# Antibody variants against a Lachnospiraceae DUF5678 protein

The target is a DUF5678 domain-containing protein from Lachnospiraceae.

Target sequence: MTKKEKQRLHRELQSYYSKGIPLLLNGKKSTVKGIEKACRIAEAGEYMRDYIQDERGKLLGLSFDYIGKSSP

Starting Fv, with the heavy chain (HC) and light chain (LC) each numbered sequentially: VH: QVQLVQSGAEVKKPGSSVKVSCKASGYVFTSFQISWVRQAPGQGLEYLGIINAYGGETNYNEKFKGRVTITADKSTSTAYMELSSLRSEDTAVYYCARKPRGSPDAKLNTDVWGQGTMVTVSS VL: DVVMTQSPLSLPVTLGQPASISCRSSQSLYVRPLGDLLYWFQQRPGQSPRRLIYEVSNRDSGVPDRFSGSGSGTDFTLKISRVEAEDVGVYYCMQGKHSPYTFGQGTKLEIK

All structures and binding effects here come from computed models of the complex, not from measurements.

## The heavy-chain loops and the target strand around Tyr51

Changing HC arginine 101 to aspartate gives a variant that is predicted to bind worse than the starting design. In CDR-H3, the arginine lies against target Asp50 and Ile52 and hydrogen bonds to the backbone of target Tyr51. The aspartate variant cannot be placed reliably, so its contacts are unknown, though repulsion from target Asp50 is a plausible cause.

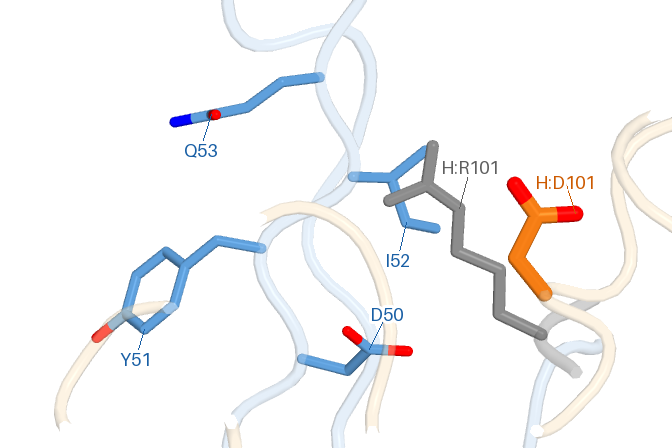
HC arginine 101 to aspartate near target Asp50, Tyr51 and Ile52, with the old side chain gray, the new one orange and target residues blue. These views use one predicted model apiece and draw its polar contacts as dashes; a bond that most other predictions lack is treated as absent in the text.

With HC glutamine 33 changed to tryptophan, predicted binding stays about the same. This CDR-H1 glutamine touches target Met48, while the larger indole also reaches target Asp50 and Ile67. Elsewhere, LC Arg32 gains a salt bridge to target Glu43, but LC Tyr101 loses its hold on target Ile67. The gains and losses seem to cancel, and glutamine stays.

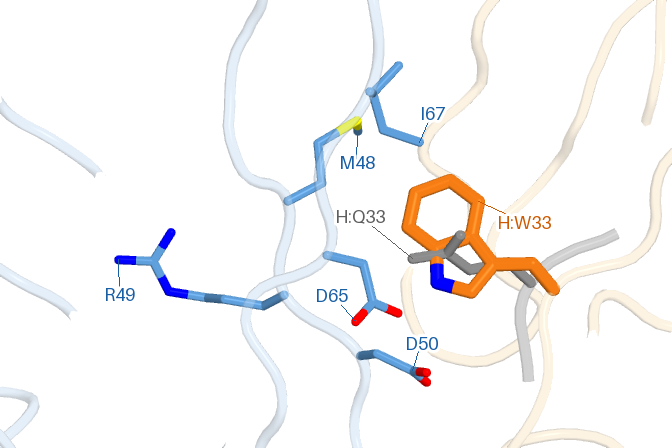
HC glutamine 33 to tryptophan, with target Met48, Asp50 and Ile67.

HC tyrosine 54 to phenylalanine, in CDR-H2, also makes little difference to predicted binding. Either ring rests against target Tyr51, which suggests that the hydroxyl adds little to this aromatic contact. The change is not carried forward.

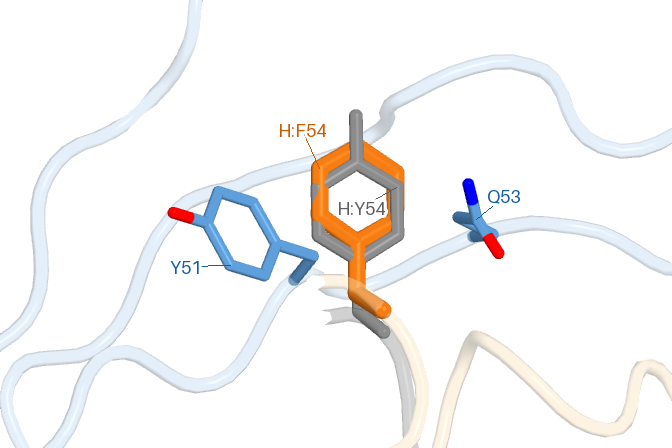
HC tyrosine 54 to phenylalanine beside target Tyr51 and Gln53.

The variant with HC proline 104 changed to tyrosine is predicted to bind better and becomes the best design so far. Proline makes no lasting contact from this CDR-H3 position, whereas tyrosine reaches target Ile52. The backbone of HC Thr30 also gains a hydrogen bond to target Gln53. The ring probably helps by covering nonpolar surface, and removing proline may let the loop settle differently.

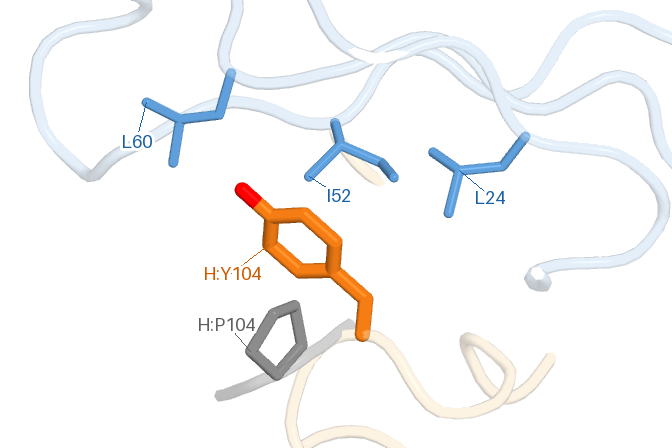
HC proline 104 to tyrosine, with target Leu24, Ile52 and Leu60.

On that design, HC isoleucine 50 to threonine is predicted to bind worse. The CDR-H2 isoleucine sits against target Met48, a contact that the smaller, more polar threonine does not maintain. HC Asn59 also leaves target Ile67, and the salt bridge from HC Lys99 to target Asp65 disappears. Isoleucine, which stays, may support the surrounding interface as well as its own hydrophobic contact.

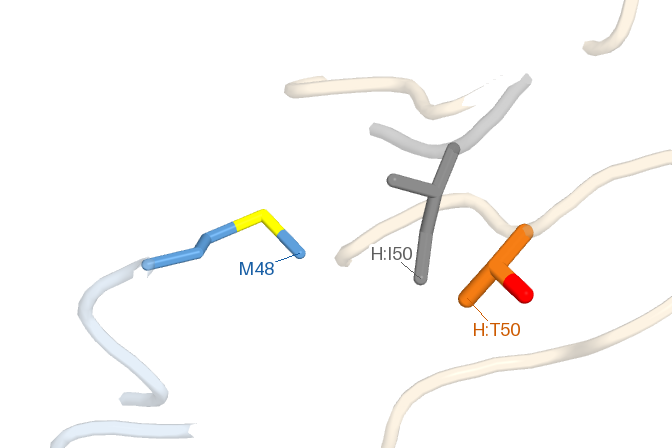
HC isoleucine 50 to threonine next to target Met48.

## CDR-L3 and the heavy-chain contacts from target Met48 to Glu55

One variant combines HC glycine 55 to asparagine with LC lysine 97 to glycine. It is predicted to bind far better, and both changes join the best design so far. In CDR-H2, HC Asn55 only grazes target Tyr51, where glycine had no stable contact. In CDR-L3, LC Gly97 keeps the main-chain hydrogen bond with target Lys69 but loses the one to target Tyr66.

Elsewhere, LC Ser99 meets target Gly68, and HC Tyr104 trades its contact with target Ile52 for a main-chain hydrogen bond with target Gly27. A more pliable CDR-L3 might allow a closer fit, but neither change is tested alone, so neither can take the credit.

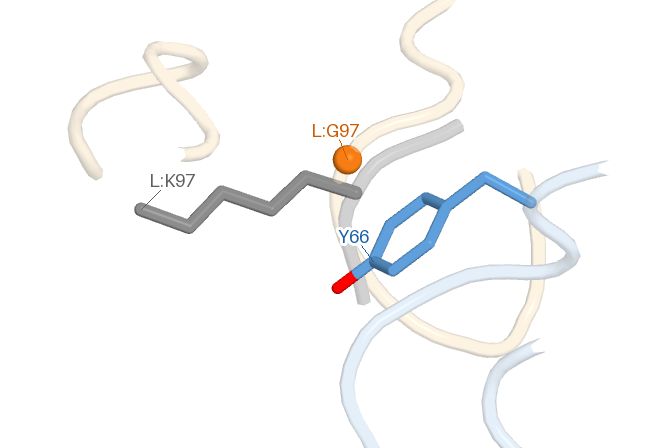
LC lysine 97 to glycine beside target Tyr66.

Trimming HC valine 28 to alanine leaves a design predicted to bind worse. The CDR-H1 valine leans on target Glu55, while alanine only brushes target Asp54 and Glu55. Backbone hydrogen bonds from HC Thr30 to target Gln53 and from HC Tyr104 to target Gly27 are lost too. Valine is kept, its extra bulk apparently steadying this end of the interface.

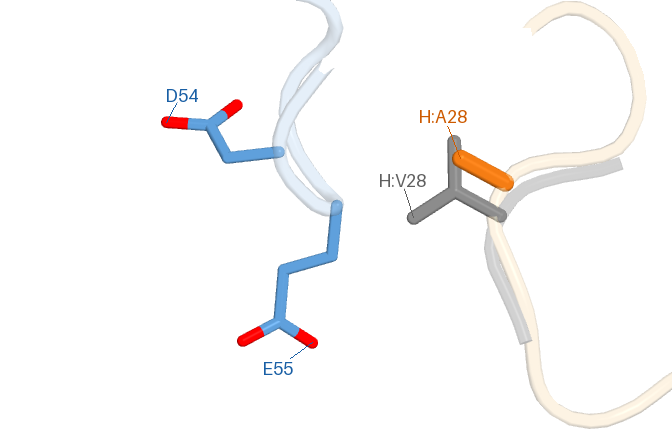
HC valine 28 to alanine, with target Asp54 and Glu55.

When HC arginine 101 is changed to tryptophan, the Fv is predicted to bind worse. In the best design so far, the arginine forms a salt bridge with target Asp50 and touches target Ile52. Tryptophan preserves the packing but offers the carboxylate only a neutral hydrogen bond, and HC Lys99 loses its salt bridge to target Asp65. Positive charge seems to matter here in a way that bulk cannot replace.

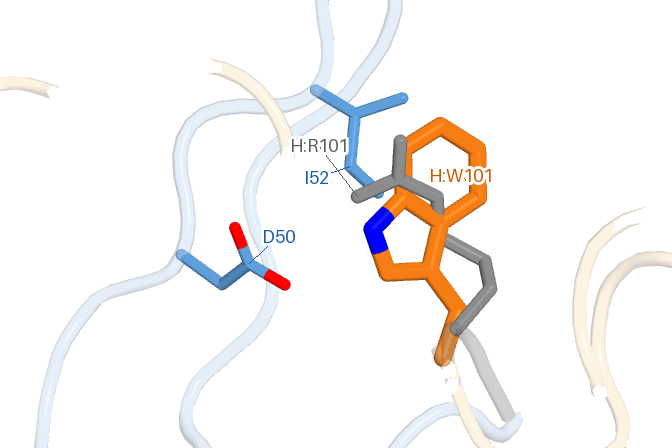
HC arginine 101 to tryptophan near target Asp50 and Ile52.

Predicted binding is also worse for HC glutamate 57 to tyrosine, in CDR-H2. Glutamate hardly reaches target Met48, whereas tyrosine packs against it. Aromatic rings usually suit methionine, so the contacts do not explain this result. Glutamate stays.

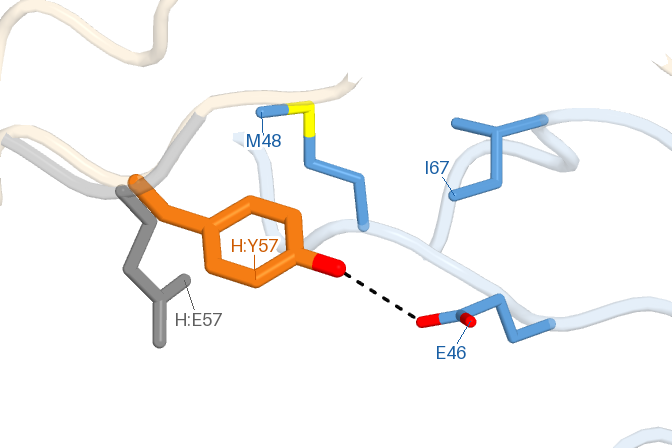
HC glutamate 57 to tyrosine, with target Glu46, Met48 and Ile67.

In the same loop, HC asparagine 59 to glycine is predicted to bind worse. Asparagine rests on target Ile67, and glycine gives this up, leaving only a glancing contact with target Met48. The lost packing is a likely cost, perhaps along with a looser backbone.

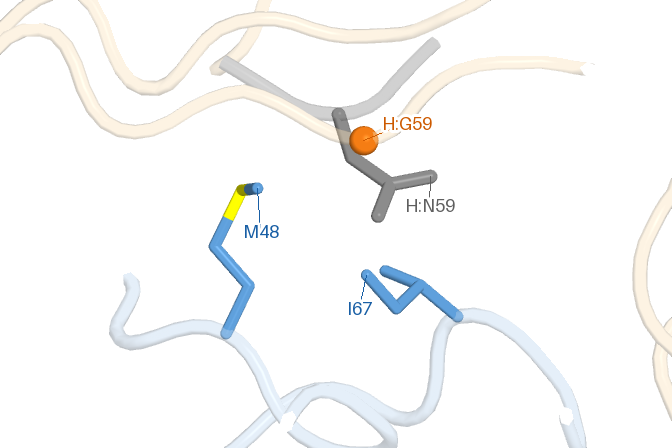
HC asparagine 59 to glycine near target Met48 and Ile67.

Changing HC serine 31 to aspartate produces a variant predicted to bind far worse. Both residues touch target Gln53 and hydrogen bond to its backbone, and aspartate even adds a contact with target Ile52. However, HC Thr30 loses its backbone hydrogen bond to target Gln53, and HC Lys99 parts from target Asp65. This stretch of the target carries Asp50, Asp54 and Glu55, so another negative charge in CDR-H1 may unsettle the fit.

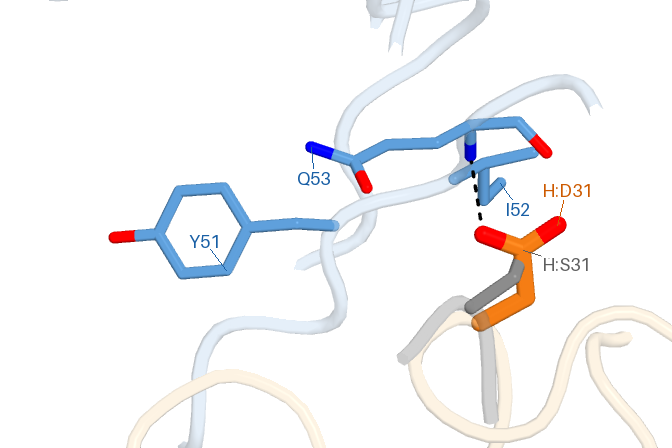
HC serine 31 to aspartate beside target Tyr51, Ile52 and Gln53.

## CDR-H3 and the surface around target Tyr66

HC tyrosine 104 to phenylalanine is predicted to bind worse. Tyrosine contacts target Leu24 and shares a main-chain hydrogen bond with target Gly27. Phenylalanine lacks that bond in this model and lies among target Leu24, Ile52 and Leu60. Without its hydroxyl, the ring may prefer a more hydrophobic spot that suits the complex less well overall.

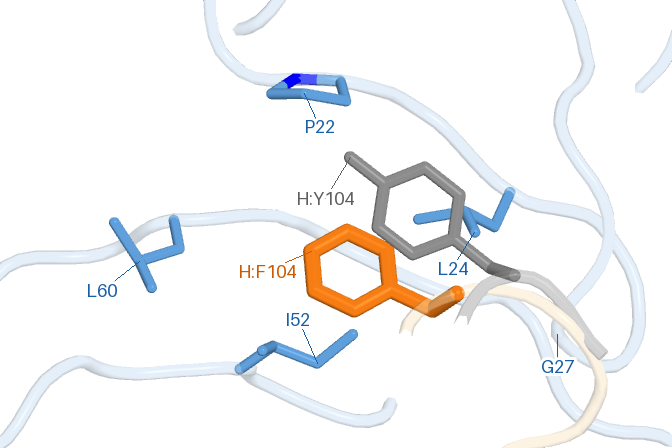
HC tyrosine 104 to phenylalanine, with target Leu24, Gly27, Ile52 and Leu60.

Pairing HC arginine 101 to tyrosine with LC tyrosine 101 to threonine gives worse predicted binding. The new HC tyrosine only skims target Asp50 and Asp65, losing arginine's salt bridge and its packing on target Ile52. In CDR-L3, threonine gives up both a hydrogen bond to the backbone of target Tyr66 and a contact with target Ile67. Losing the positive charge would fit the other HC Arg101 variants, but this pair cannot separate the two effects.

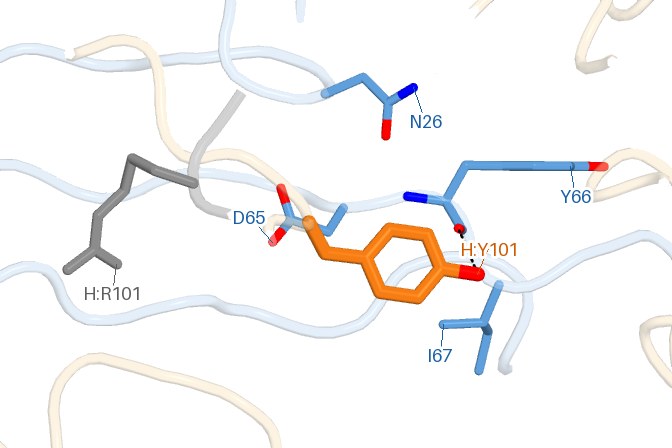
HC arginine 101 to tyrosine, with the old binder overlaid on the new pose and target Asn26, Asp65, Tyr66 and Ile67 drawn.

A variant carrying HC asparagine 59 to leucine and LC histidine 98 to glutamine is predicted to bind worse. Leucine touches target Ile67 as asparagine does, and glutamine settles against target Lys69, where histidine only grazes target Gly68 and Lys69. Neither looks harmful locally, but HC Glu57 now sits close to target Glu46. Repulsion between those carboxylates may contribute, though it cannot be assigned to either change.

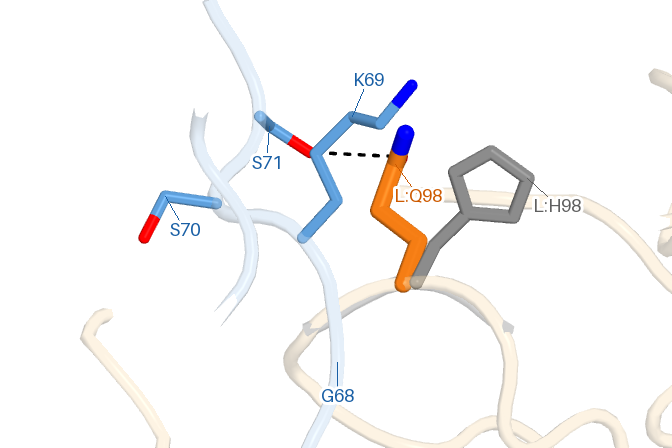
LC histidine 98 to glutamine beside the target loop from Gly68 to Ser71.

With LC leucine 37 changed to threonine, the design is predicted to bind far worse. This CDR-L1 leucine presses against target Tyr66, alongside LC Val31 and LC Leu34. Threonine makes no consistent contact, and LC Leu34 also comes away from target Tyr47. Leucine probably completes a hydrophobic cluster around target Tyr66 that a short polar side chain leaves open.

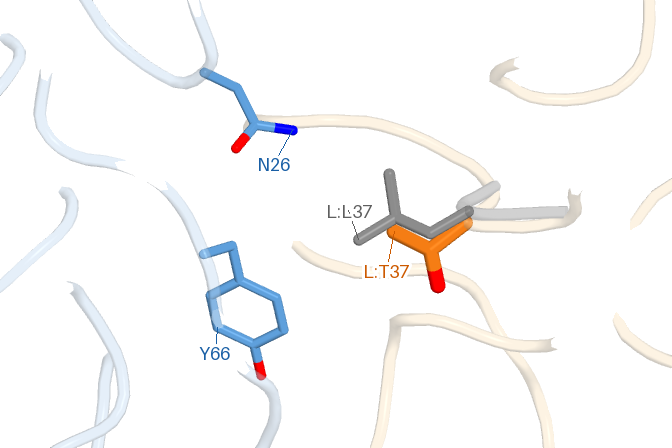
LC leucine 37 to threonine near target Asn26 and Tyr66.

LC tyrosine 101 to proline is predicted to bind better, making this the best design so far. Tyrosine's hydrogen bond to the backbone of target Tyr66 and its packing on target Ile67 both go, and proline makes no regular contact in their place. The only gain is between HC Tyr104 and target Lys29, so contacts explain little. Proline may hold CDR-L3 in a shape that suits the target.

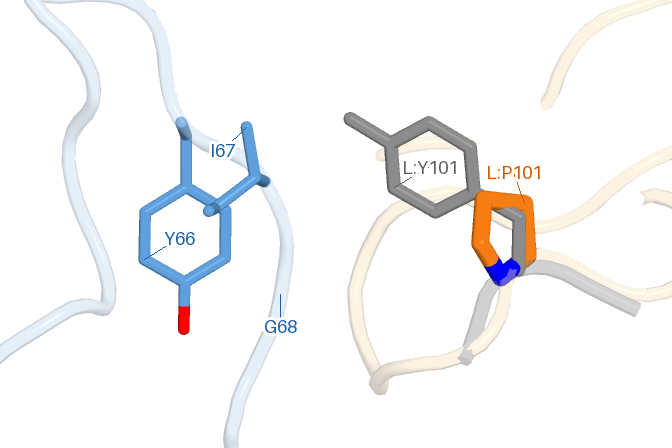
LC tyrosine 101 to proline, with target Tyr66, Ile67 and Gly68.

## CDR-H3 and CDR-H1 near target Ile52

With LC Pro101 in place, HC tyrosine 104 to phenylalanine is again predicted to bind worse. Both rings touch target Pro22 and Leu24, but phenylalanine exchanges target Lys29 for target Ile52 and Leu60. This time the main-chain bond with target Gly27 survives, so its loss cannot explain both results. The common feature is a shift toward target Ile52 and Leu60, suggesting that the hydroxyl helps position the ring.

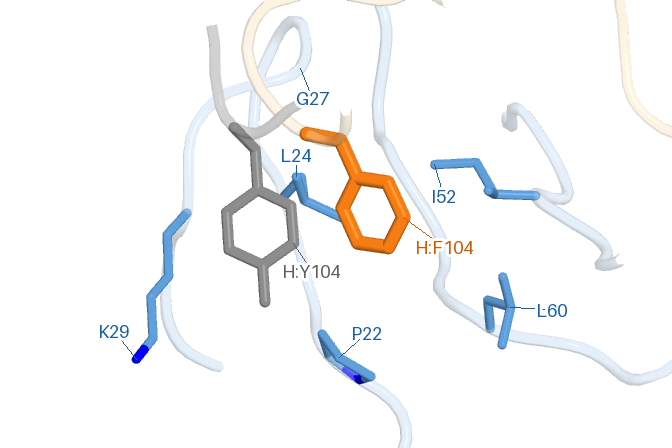
HC tyrosine 104 to phenylalanine among target Pro22, Leu24, Lys29, Ile52 and Leu60.

On the same background, HC serine 31 to aspartate is once more predicted to bind far worse. Aspartate keeps serine's contacts with target Gln53 and adds target Ile52. As before, the HC Thr30 backbone bond to target Gln53 and the HC Lys99 salt bridge to target Asp65 vanish, and now HC Tyr104 loses its bond with target Gly27 too. The repeat supports the idea that a carboxylate here disturbs the wider interface.

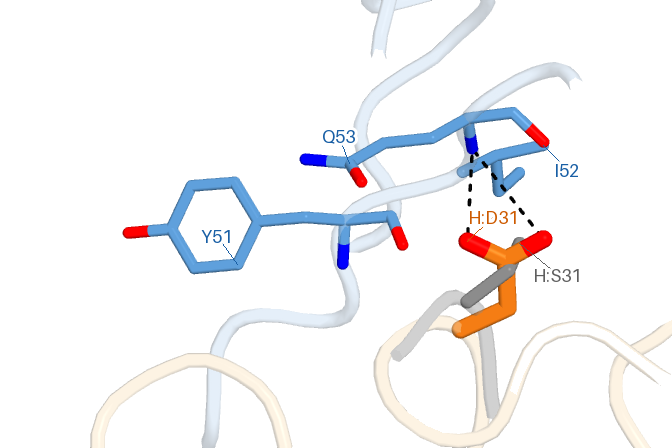
HC serine 31 to aspartate, with target Tyr51, Ile52 and Gln53.

## The whole interface

The best design overall carries HC glycine 55 to asparagine, HC proline 104 to tyrosine, LC lysine 97 to glycine and LC tyrosine 101 to proline. It is predicted to bind far better than the start, and its interface is modelled with confidence.

Its sequence: VH: QVQLVQSGAEVKKPGSSVKVSCKASGYVFTSFQISWVRQAPGQGLEYLGIINAYNGETNYNEKFKGRVTITADKSTSTAYMELSSLRSEDTAVYYCARKPRGSYDAKLNTDVWGQGTMVTVSS VL: DVVMTQSPLSLPVTLGQPASISCRSSQSLYVRPLGDLLYWFQQRPGQSPRRLIYEVSNRDSGVPDRFSGSGSGTDFTLKISRVEAEDVGVYYCMQGGHSPPTFGQGTKLEIK

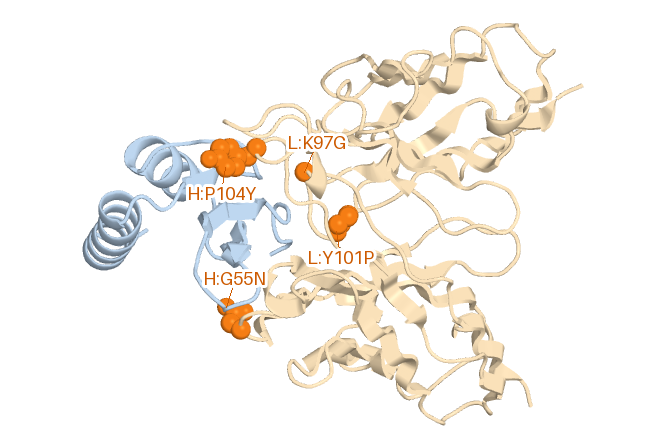
The final complex, with the target pale blue, the binder pale orange and side chains that differ from the start as orange spheres.

The predictions favor positive charge in CDR-H3, with HC Arg101 facing target Asp50 and HC Lys99 facing target Asp65. They prefer tyrosine at HC 104, lying against target Pro22, Leu24 and Lys29 while the loop's backbone pairs with target Gly27. Along target Gln53 to Glu55, they favor small, neutral HC Ser31 and branched HC Val28. Around target Met48 and Ile67, HC Ile50, Glu57 and Asn59 are best left in place, while either tyrosine or phenylalanine serves at HC 54 against target Tyr51.

On the light chain, the models favor hydrophobic cover for target Tyr66, notably from LC Leu37. CDR-L3 appears to depend on shape and backbone bonds to target Lys69, with proline preferred at LC 101 and glycine at LC 97 supported only together with HC Asn55.

The changes predicted to cost most are aspartate at HC 31 and threonine at LC 37. The models also argue against removing the charge at HC 101 or shrinking side chains that already pack against the target. Extra contact alone is a poor guide, since the larger rings at HC 33 and HC 57 touch more of the target without improving predicted binding.